A nanobody against a DUF2147 domain-containing protein

A tryptophan on a short loop, just after a pair of isoleucines, marks the site on this DUF2147 domain-containing protein from Alphaproteobacteria. All structures here are modeled, so every effect on binding is a prediction, not a measurement.

Target: MLTMLFAMAAAAQSADSVVGTWHSPVKNGIIDIQKCGSSLCGTLQSGDDIKANPAAKDVNNKDEAQRGRQLKGIQMLSGFSWDGSAWSGGKVYNPSDGGTYSGKITPVDANSLKLRGCIIWPACKTDTWTRVR

Starting nanobody: EVQLLESGGGEVQPGGSLRLSCAASGFTFSRSVMSWYRQAPGKQREWVSTISPSGWIVYAESVKGRFTISRDNAKNTLYLQMSSLRAEDTAVYYCAKPVRDTIYGNPNQKLYWGQGTLVTVKP

Computed backbone of the complex, before any changes:
């Protein structure tokens, strides 16, 4: 009785594969993702507005008290939980409109992830982020 | 008080075009997400298109390539340019916005609705 064990290394992405620095197609944002507790923390490090003015402020924030903060370094990603295949239930802050959107981050491969953001149910858009480092 | 007033509906032949307008008041239009929905006779209301303040636009698959959502913040007006109209596009079209303008995308999110404007595409 011949037993053959095929060790197929599925290209499964771990929950931690989303840690790193990522390029977003939205205004060429550069976002650093780190784990923070059981969630993710994502901070905006660069993008079109920051390159044009490194001192650019979060002027579209709907909380007036927050409008004076610089765009560089703001938290854009928070509140995610790993569900076995994706980081779901999170929030994505968009400084271009001051809105916070429901978010889901799905690792695709070592150098790409999908960010699904929902504006009004069921109005969702999925962007592909590519790894910078 | 939030008010949304749709106009521009009417009868049109298949393949024709219409432009719907939604005049908005009672909120900061330029900072709000705006949407179009429609409801055909005997059917549930369905989402058509959404535009964010930053120009993030999404369409329902059934209208993609035929409908164009836009906004004019100076006039507080949302538009829907409809082209290549088909019989299945016959519906009352509604302008909508989220009740809360700070956190979006929850399936239980409540919306303000306009009164609707009827679009009829003749058979």
């Amino acid at each position: 009785m011949l037993t053959m064990l095929f060790a197929m290394a599925a290209a499964a992405q771990s929950a931690d594969s989303v840690v790193g620095t990522w390029h977003s197609p939205v205004k060429n944002g550069i976002i650093d993702i780190q784990k923070c507790g059981s969630s993710l923390c994502g901070t905006l490090q660069s993008g079109d507005d920051i390159k044009a003015n490194p001192a650019a402020k979060d002027v579209n924030n709907k909380d007036e008290a927050q409008r004076g903060r610089q765009l560089k370094g703001i938290q854009m990603l928070s509140g995610f939980s790993w569900d076995g295949s994706a980081w779901s239930g999170g929030k994505v802050y968009n400084p271009s409109d001051g809105g916070t959107y429901s978010g889901k981050i799905t690792p695709v491969d070592a150098n790409s992830l999908k960010l699904r953001g929902c504006i009004i149910w069921p109005a969702c858009k999925t962007d592909t982020w590519t790894r910078v480092r | 008080e939030v008010q949304l007033l749709e106009s521009g509906g009417g009868e049109v032949q298949p393949g024709g075009s219409l432009r719907l307008s939604c005049a908005a008041s009672g909120f900061t239009f330029s900072r709000s997400v705006m949407s179009w929905y429609r409801q055909a006779p005997g059917k549930q209301r369905e989402w058509v298109s959404t535009i964010s303040p930053s120009g993030w636009i999404v369409y329902a698959e059934s209208v993609k390539g035929r409908f164009t959502i836009s906004r004019d913040n100076a006039k507080n007006t949302l538009y829907l340019q409809m082209s290549s109209l088909r019989a299945e596009d016959t519906a009352v079209y509604y302008c909508a916005k989220p009740v809360r303008d700070t956190i979006y995308g929850n399936p239980n999110q409540k919306l303000y609705w306009g009164q609707g404007t009827l679009v009829t595409v003749k058979p």

Numbering is sequential along each chain, not by an antibody scheme. The site spans target Asp97 to Lys104 and Arg116 to Lys125, including that tryptophan, Trp121, with Lys62 alongside. Each candidate makes swaps in the binder and is compared with the parent sequence, the best design so far.

The first candidate is R31Y+I103V. Arg31 in CDR1 hydrogen-bonds to target Asn60 and Lys62 near the like-charged Arg67, while Ile103 in CDR3 grazes target Lys91 and Thr100. Predicted binding is about the same, and the parent stays. Tyr31 keeps only the backbone bond to Lys62, so relief from repulsion may offset the lost bond.

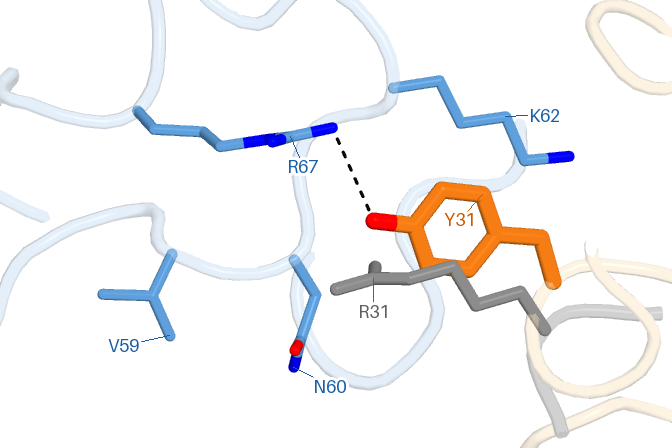
R31Y is shown near target Asn60, Lys62 and Arg67, with the old side chain gray, the new one orange and the target blue. Here and below, any dashes link polar atoms that lie close in one sampled model; some don't hold up in repeat predictions, and the text doesn't count them.

Q109D changes a CDR3 glutamine that brushes target Ile119, Ile120 and Trp121. The swap is computed to be neutral and is dropped. Asp109 finds no lasting partner, suggesting that the glutamine contributes little.

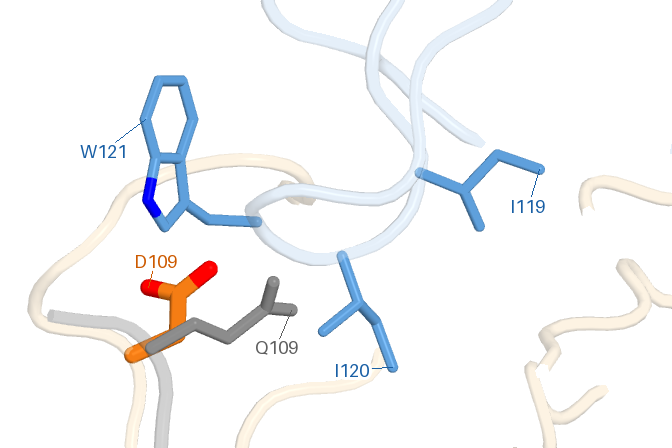
Q109D appears with target Ile119, Ile120 and Trp121.

Y104I replaces a CDR3 tyrosine that lies against target Gly99, Tyr101 and Ile119 and hydrogen-bonds to Lys62, Thr100 and Ser102. It ties with the parent in silico and is not kept. Ile104 touches Tyr101, Ile119 and Ile120 and retains backbone pairing with Ser102, which may make the ring dispensable.

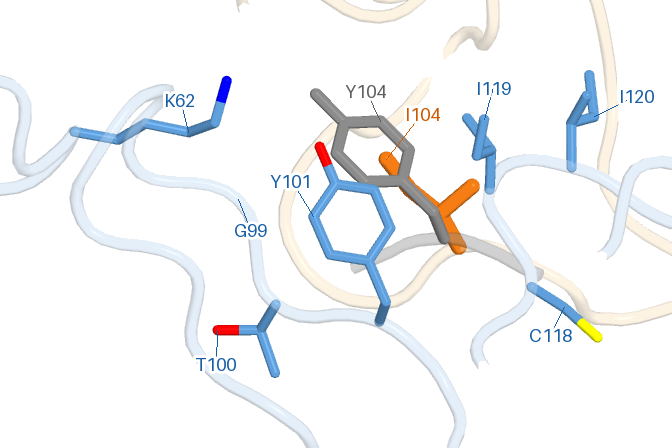
Y104I is drawn among target Lys62, Tyr101, Ile119 and Ile120.

D101P+Y104I repeats that swap and also replaces CDR3 Asp101, whose backbone bonds to target Lys62. Predicted binding hardly moves, leaving the parent in place. Ile104 now has no stable contact, but binder Ser52 reaches target Ile119 and Gln109 bonds to the Trp121 backbone, perhaps in compensation.

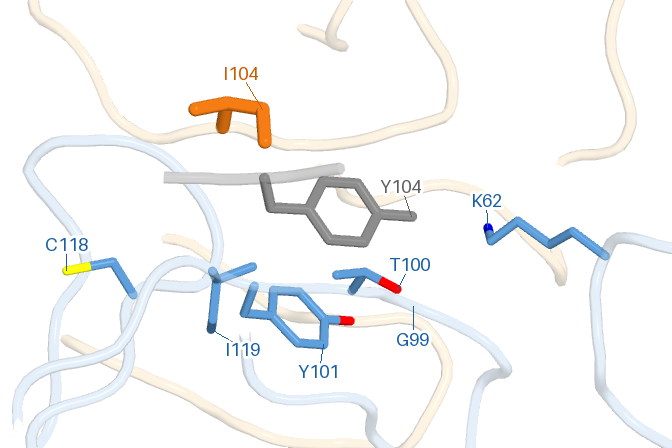
Y104I, from the paired swap, is shown with target Lys62, Tyr101 and Ile119.

G105Q+Q109Y alters CDR3 Gly105, which pairs with the backbone of target Ile119, and the loosely engaged Gln109. This candidate is predicted to bind far better and becomes the parent sequence. Gln105 meets target Ser102 and Arg116, while Tyr109 lies against Ile120 and Trp121 and bonds to the latter's backbone. Its ring plausibly covers this nonpolar patch better than glutamine or aspartate can. Binder Arg31 loses its hydrogen bonds.

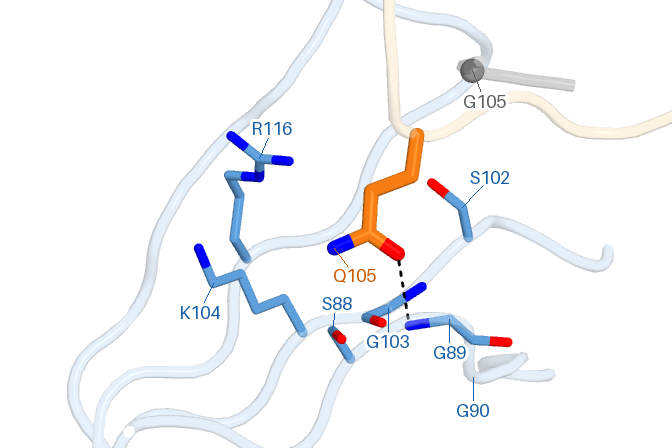
G105Q is shown near target Ser102 and Arg116, with the old binder overlaid on the new pose.

Q105G restores the glycine, removing the glutamine that contacts target Ser102 and Arg116. It performs about equally in silico, so the parent keeps Gln105. Gly105 only skims Ser102. Because this candidate differs from the start by Q109Y alone, Tyr109 appears to account for most of the preceding gain.

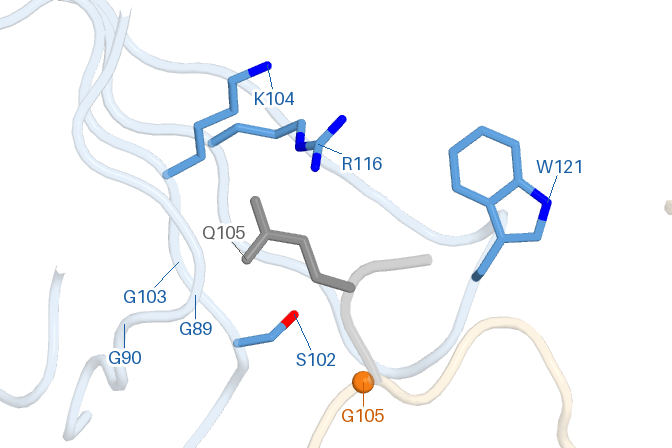
Q105G appears beside target Ser102, Arg116 and Trp121.

V58Y+I103M changes CDR2 Val58, which touches target Ile119 and Ala123, and Ile103, now against target Tyr101 and Ser102. It is a far poorer predicted binder and is discarded. Tyr58 extends to Cys124 and Lys125 and Met103 reaches Ile119, but binder Thr50, Ser52 and Trp56 all lose Ile119. The added bulk may displace CDR2.

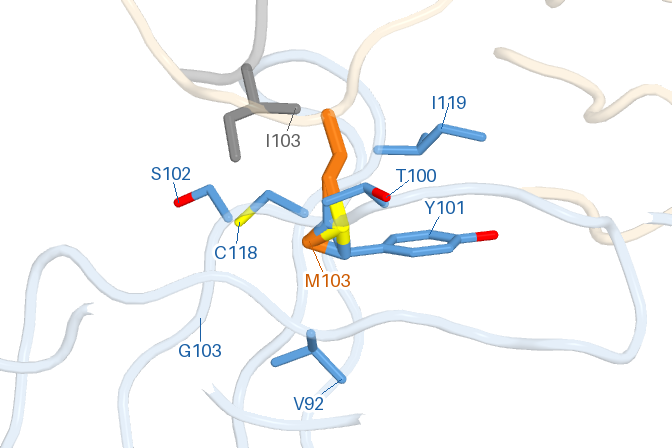
I103M is drawn with target Thr100, Tyr101, Ser102 and Ile119.

V58Y+I103L makes the same swap beside target Ile119 and Ala123, with leucine replacing the isoleucine near Tyr101. Predicted binding is much weaker than the parent's. Leu103 touches only Tyr101, and binder Thr50 and Ser52 again leave Ile119. The shared Tyr58 is the likelier cause, though it is never tested alone.

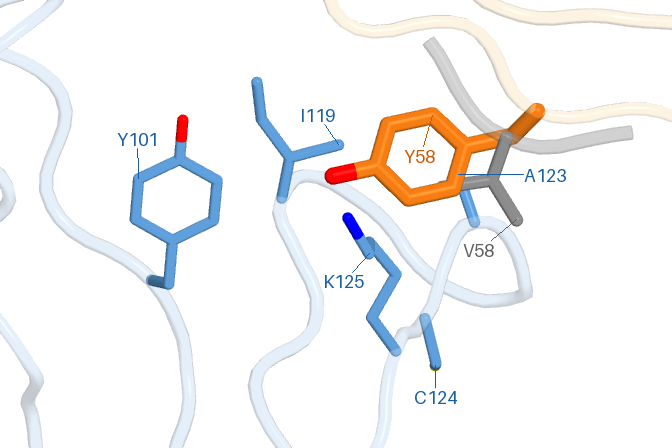
V58Y is shown with target Ile119, Ala123, Cys124 and Lys125.

S54Y+D101P replaces CDR2 Ser54, which hydrogen-bonds to target Asp97 and Tyr101, and binder Asp101, now without a steady partner. The pair is computed to be favorable and is carried forward. Tyr54 spreads across target Lys62, Asp97, Gly99 and Tyr101, and binder Gln105 gains bonds to Ser102 and Arg116. The ring's broader coverage is a plausible reason, although Pro101, still out of contact, may stiffen CDR3.

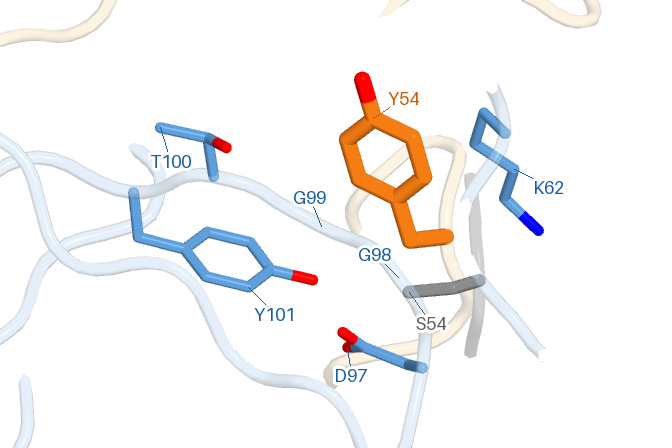
S54Y appears among target Lys62, Asp97, Gly99 and Tyr101.

S52T+Y109G changes CDR2 Ser52, which bonds to target Tyr101 and touches Ile119, along with Tyr109 on target Ile120 and Trp121. The candidate underperforms badly in silico and is dropped. No reliable pose emerges, so contacts cannot explain it. Losing the tyrosine ring is probably costly, and threonine's extra methyl may add crowding.

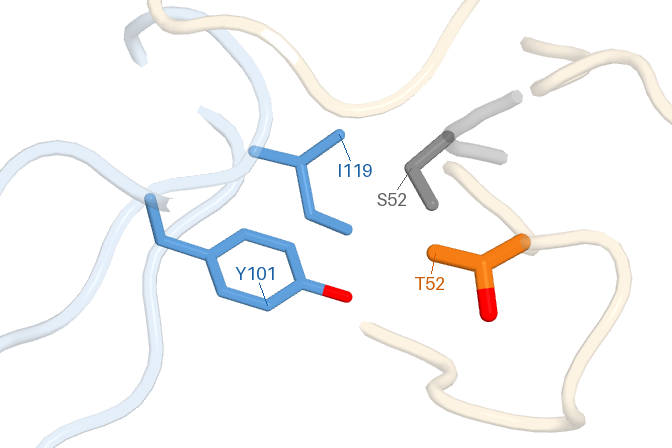
S52T is drawn with target Tyr101 and Ile119.

W56L replaces the CDR2 tryptophan that spans target Tyr101, Gly117, Cys118, Ile119 and Lys125. It is predicted to bind worse, so Trp56 stays. Leu56 keeps Tyr101 and Ile119 but trades the rest for Asp97 and Gly99, and binder Ser52 loses its hold on Tyr101. Leucine seems too small to bridge the strands as the indole does.

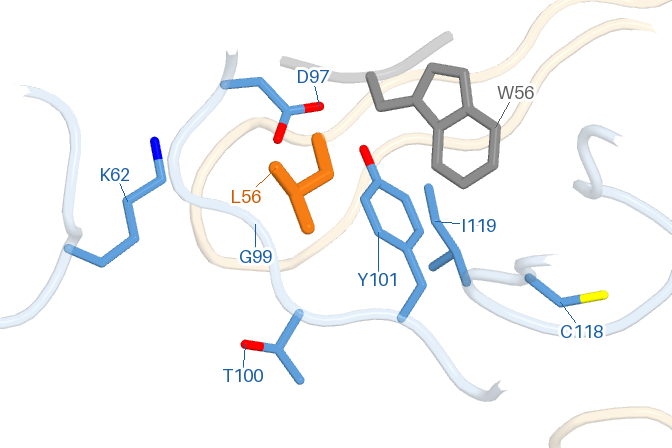
W56L is shown near target Asp97, Gly99, Tyr101 and Ile119.

Q105W+N106L swaps neighbors in CDR3: Gln105, bonded to target Ser102 and Arg116, and Asn106, in glancing contact with Trp121. This is computed to be strongly unfavorable and is set aside. Trp105 rests on target Lys91, Tyr101 and Ser102 without those bonds. Since glycine is tolerated here in an earlier parent, bulk may matter more than lost bonds, and Leu106 may share the blame.

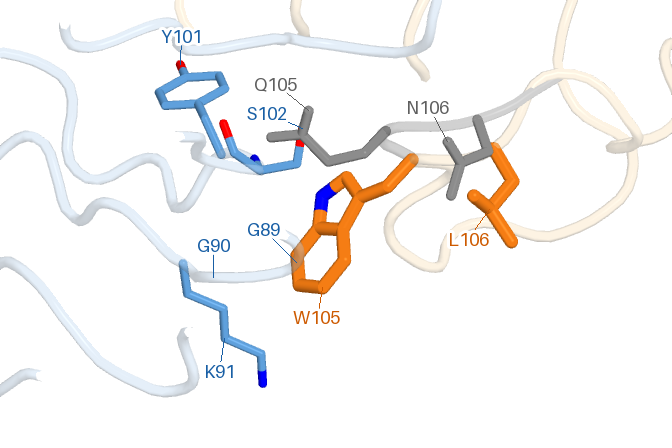
Q105W+N106L appears near target Lys91, Tyr101 and Ser102, with the old binder overlaid on the new pose.

W56D+N106W changes Trp56, on the target's Tyr101 and Ile119 patch, and Asn106 at the edge of Trp121. Predicted binding is far weaker, and the parent stands. Trp106 reaches target Ser102 and Cys118, but Asp56 retains only Ile119 and sits near the negatively charged Asp97. Lost packing and repulsion are likely reasons, in keeping with the milder loss from leucine.

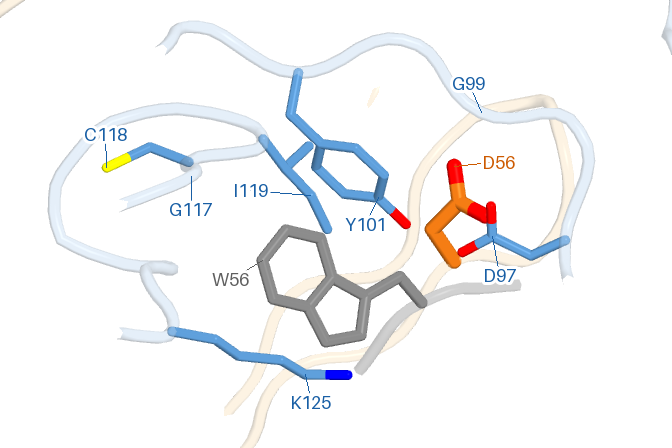
W56D is drawn among target Asp97, Tyr101, Ile119 and Lys125.

I103D puts an acid in place of the isoleucine touching target Tyr101 and Ser102. It outperforms the parent sequence in silico and succeeds it. Asp103 has no persistent target contact, but binder Pro101 gains Ile120 and Tyr104 gains Ser102. The benefit seems indirect: aspartate may favor solvent more than the nonpolar residues tried here, letting the loop settle differently.

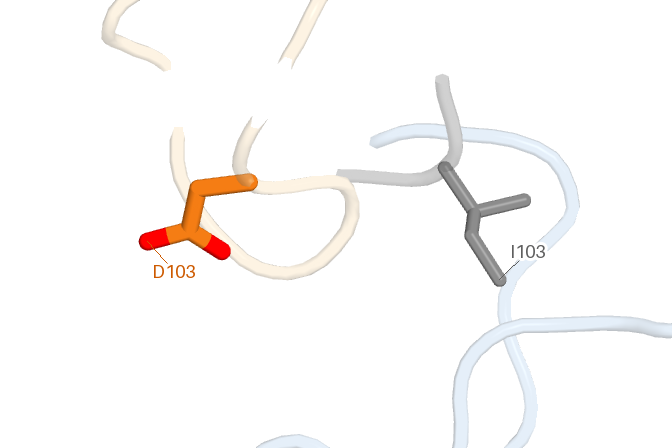
I103D is shown with the old binder overlaid on the new pose and no target residue near enough to draw.

S52W replaces the serine that sits between target Tyr101 and Ile119 and bonds to the former. The result is a much poorer predicted binder and is not kept. Its pose is too uncertain to interpret, but an indole probably cannot fit the serine's space.

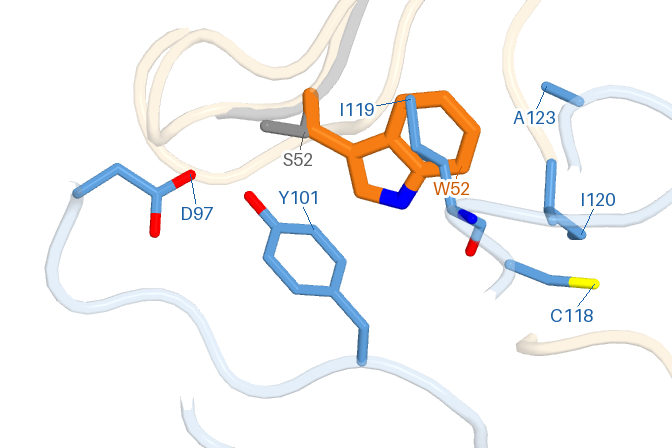
S52W is overlaid on the earlier design's pose, near target Tyr101 and Ile119.

V58L+Y109A changes Val58, touching target Ala123, and Tyr109, which covers Ile120 and bonds to the Trp121 backbone. It is predicted to bind worse. Leu58 adds Ile119 and Cys124, but Ala109 is out of contact, binder Pro101 leaves Ile120, and Gln105 loses its bonds to the target backbone. This fits an important role for Tyr109, although the swaps are not separated.

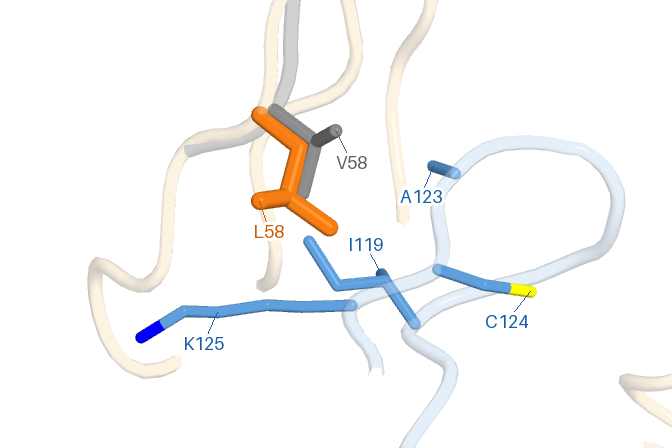
V58L appears with target Ile119, Ala123, Cys124 and Lys125.

The best design overall is the I103D candidate, which carries S54Y+D101P+I103D+G105Q+Q109Y. It is predicted to bind far better than the start, with a confidently modeled interface.

Final nanobody: EVQLLESGGGEVQPGGSLRLSCAASGFTFSRSVMSWYRQAPGKQREWVSTISPYGWIVYAESVKGRFTISRDNAKNTLYLQMSSLRAEDTAVYYCAKPVRPTDYQNPNYKLYWGQGTLVTVKP

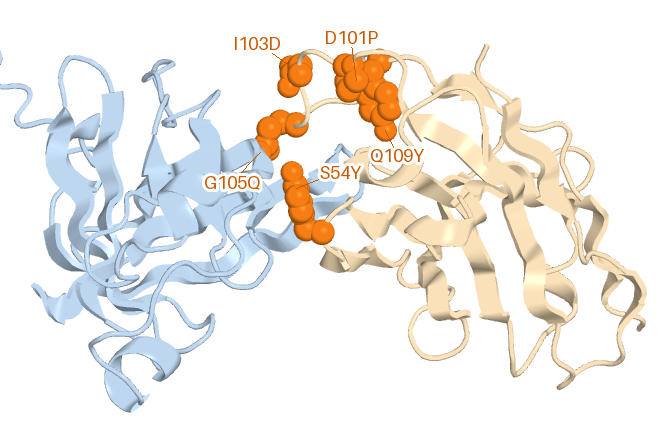
The whole final complex shows the target in pale blue and the binder in pale orange, with side chains changed from the start as orange spheres.

The predictions favor a binder that covers target Tyr101 and the nonpolar run from Ile119 to Ala123. The clearest preferences are tyrosine at binder position 109, for Ile120 and the Trp121 backbone, and tryptophan at 56, bridging Tyr101 and Ile119. A small hydrogen-bonding serine suits 52, and aspartate suits 103, off the interface. Tyr54 and Pro101 are favored as a pair. Gln105 supplies polar contacts, though its own benefit is unproven, and position 104 accepts isoleucine in the starting design. Binder Val33, Trp47, Thr50, Pro98 and Pro107 complete the packing but are untested.

The predictions argue against shrinking Trp56 or putting bulk at 52. On the evidence of paired swaps, they also disfavor removing the ring at 109, placing an acid at 56 near target Asp97, and adding large aromatics at 58 or 105, where new contacts come at the expense of established ones.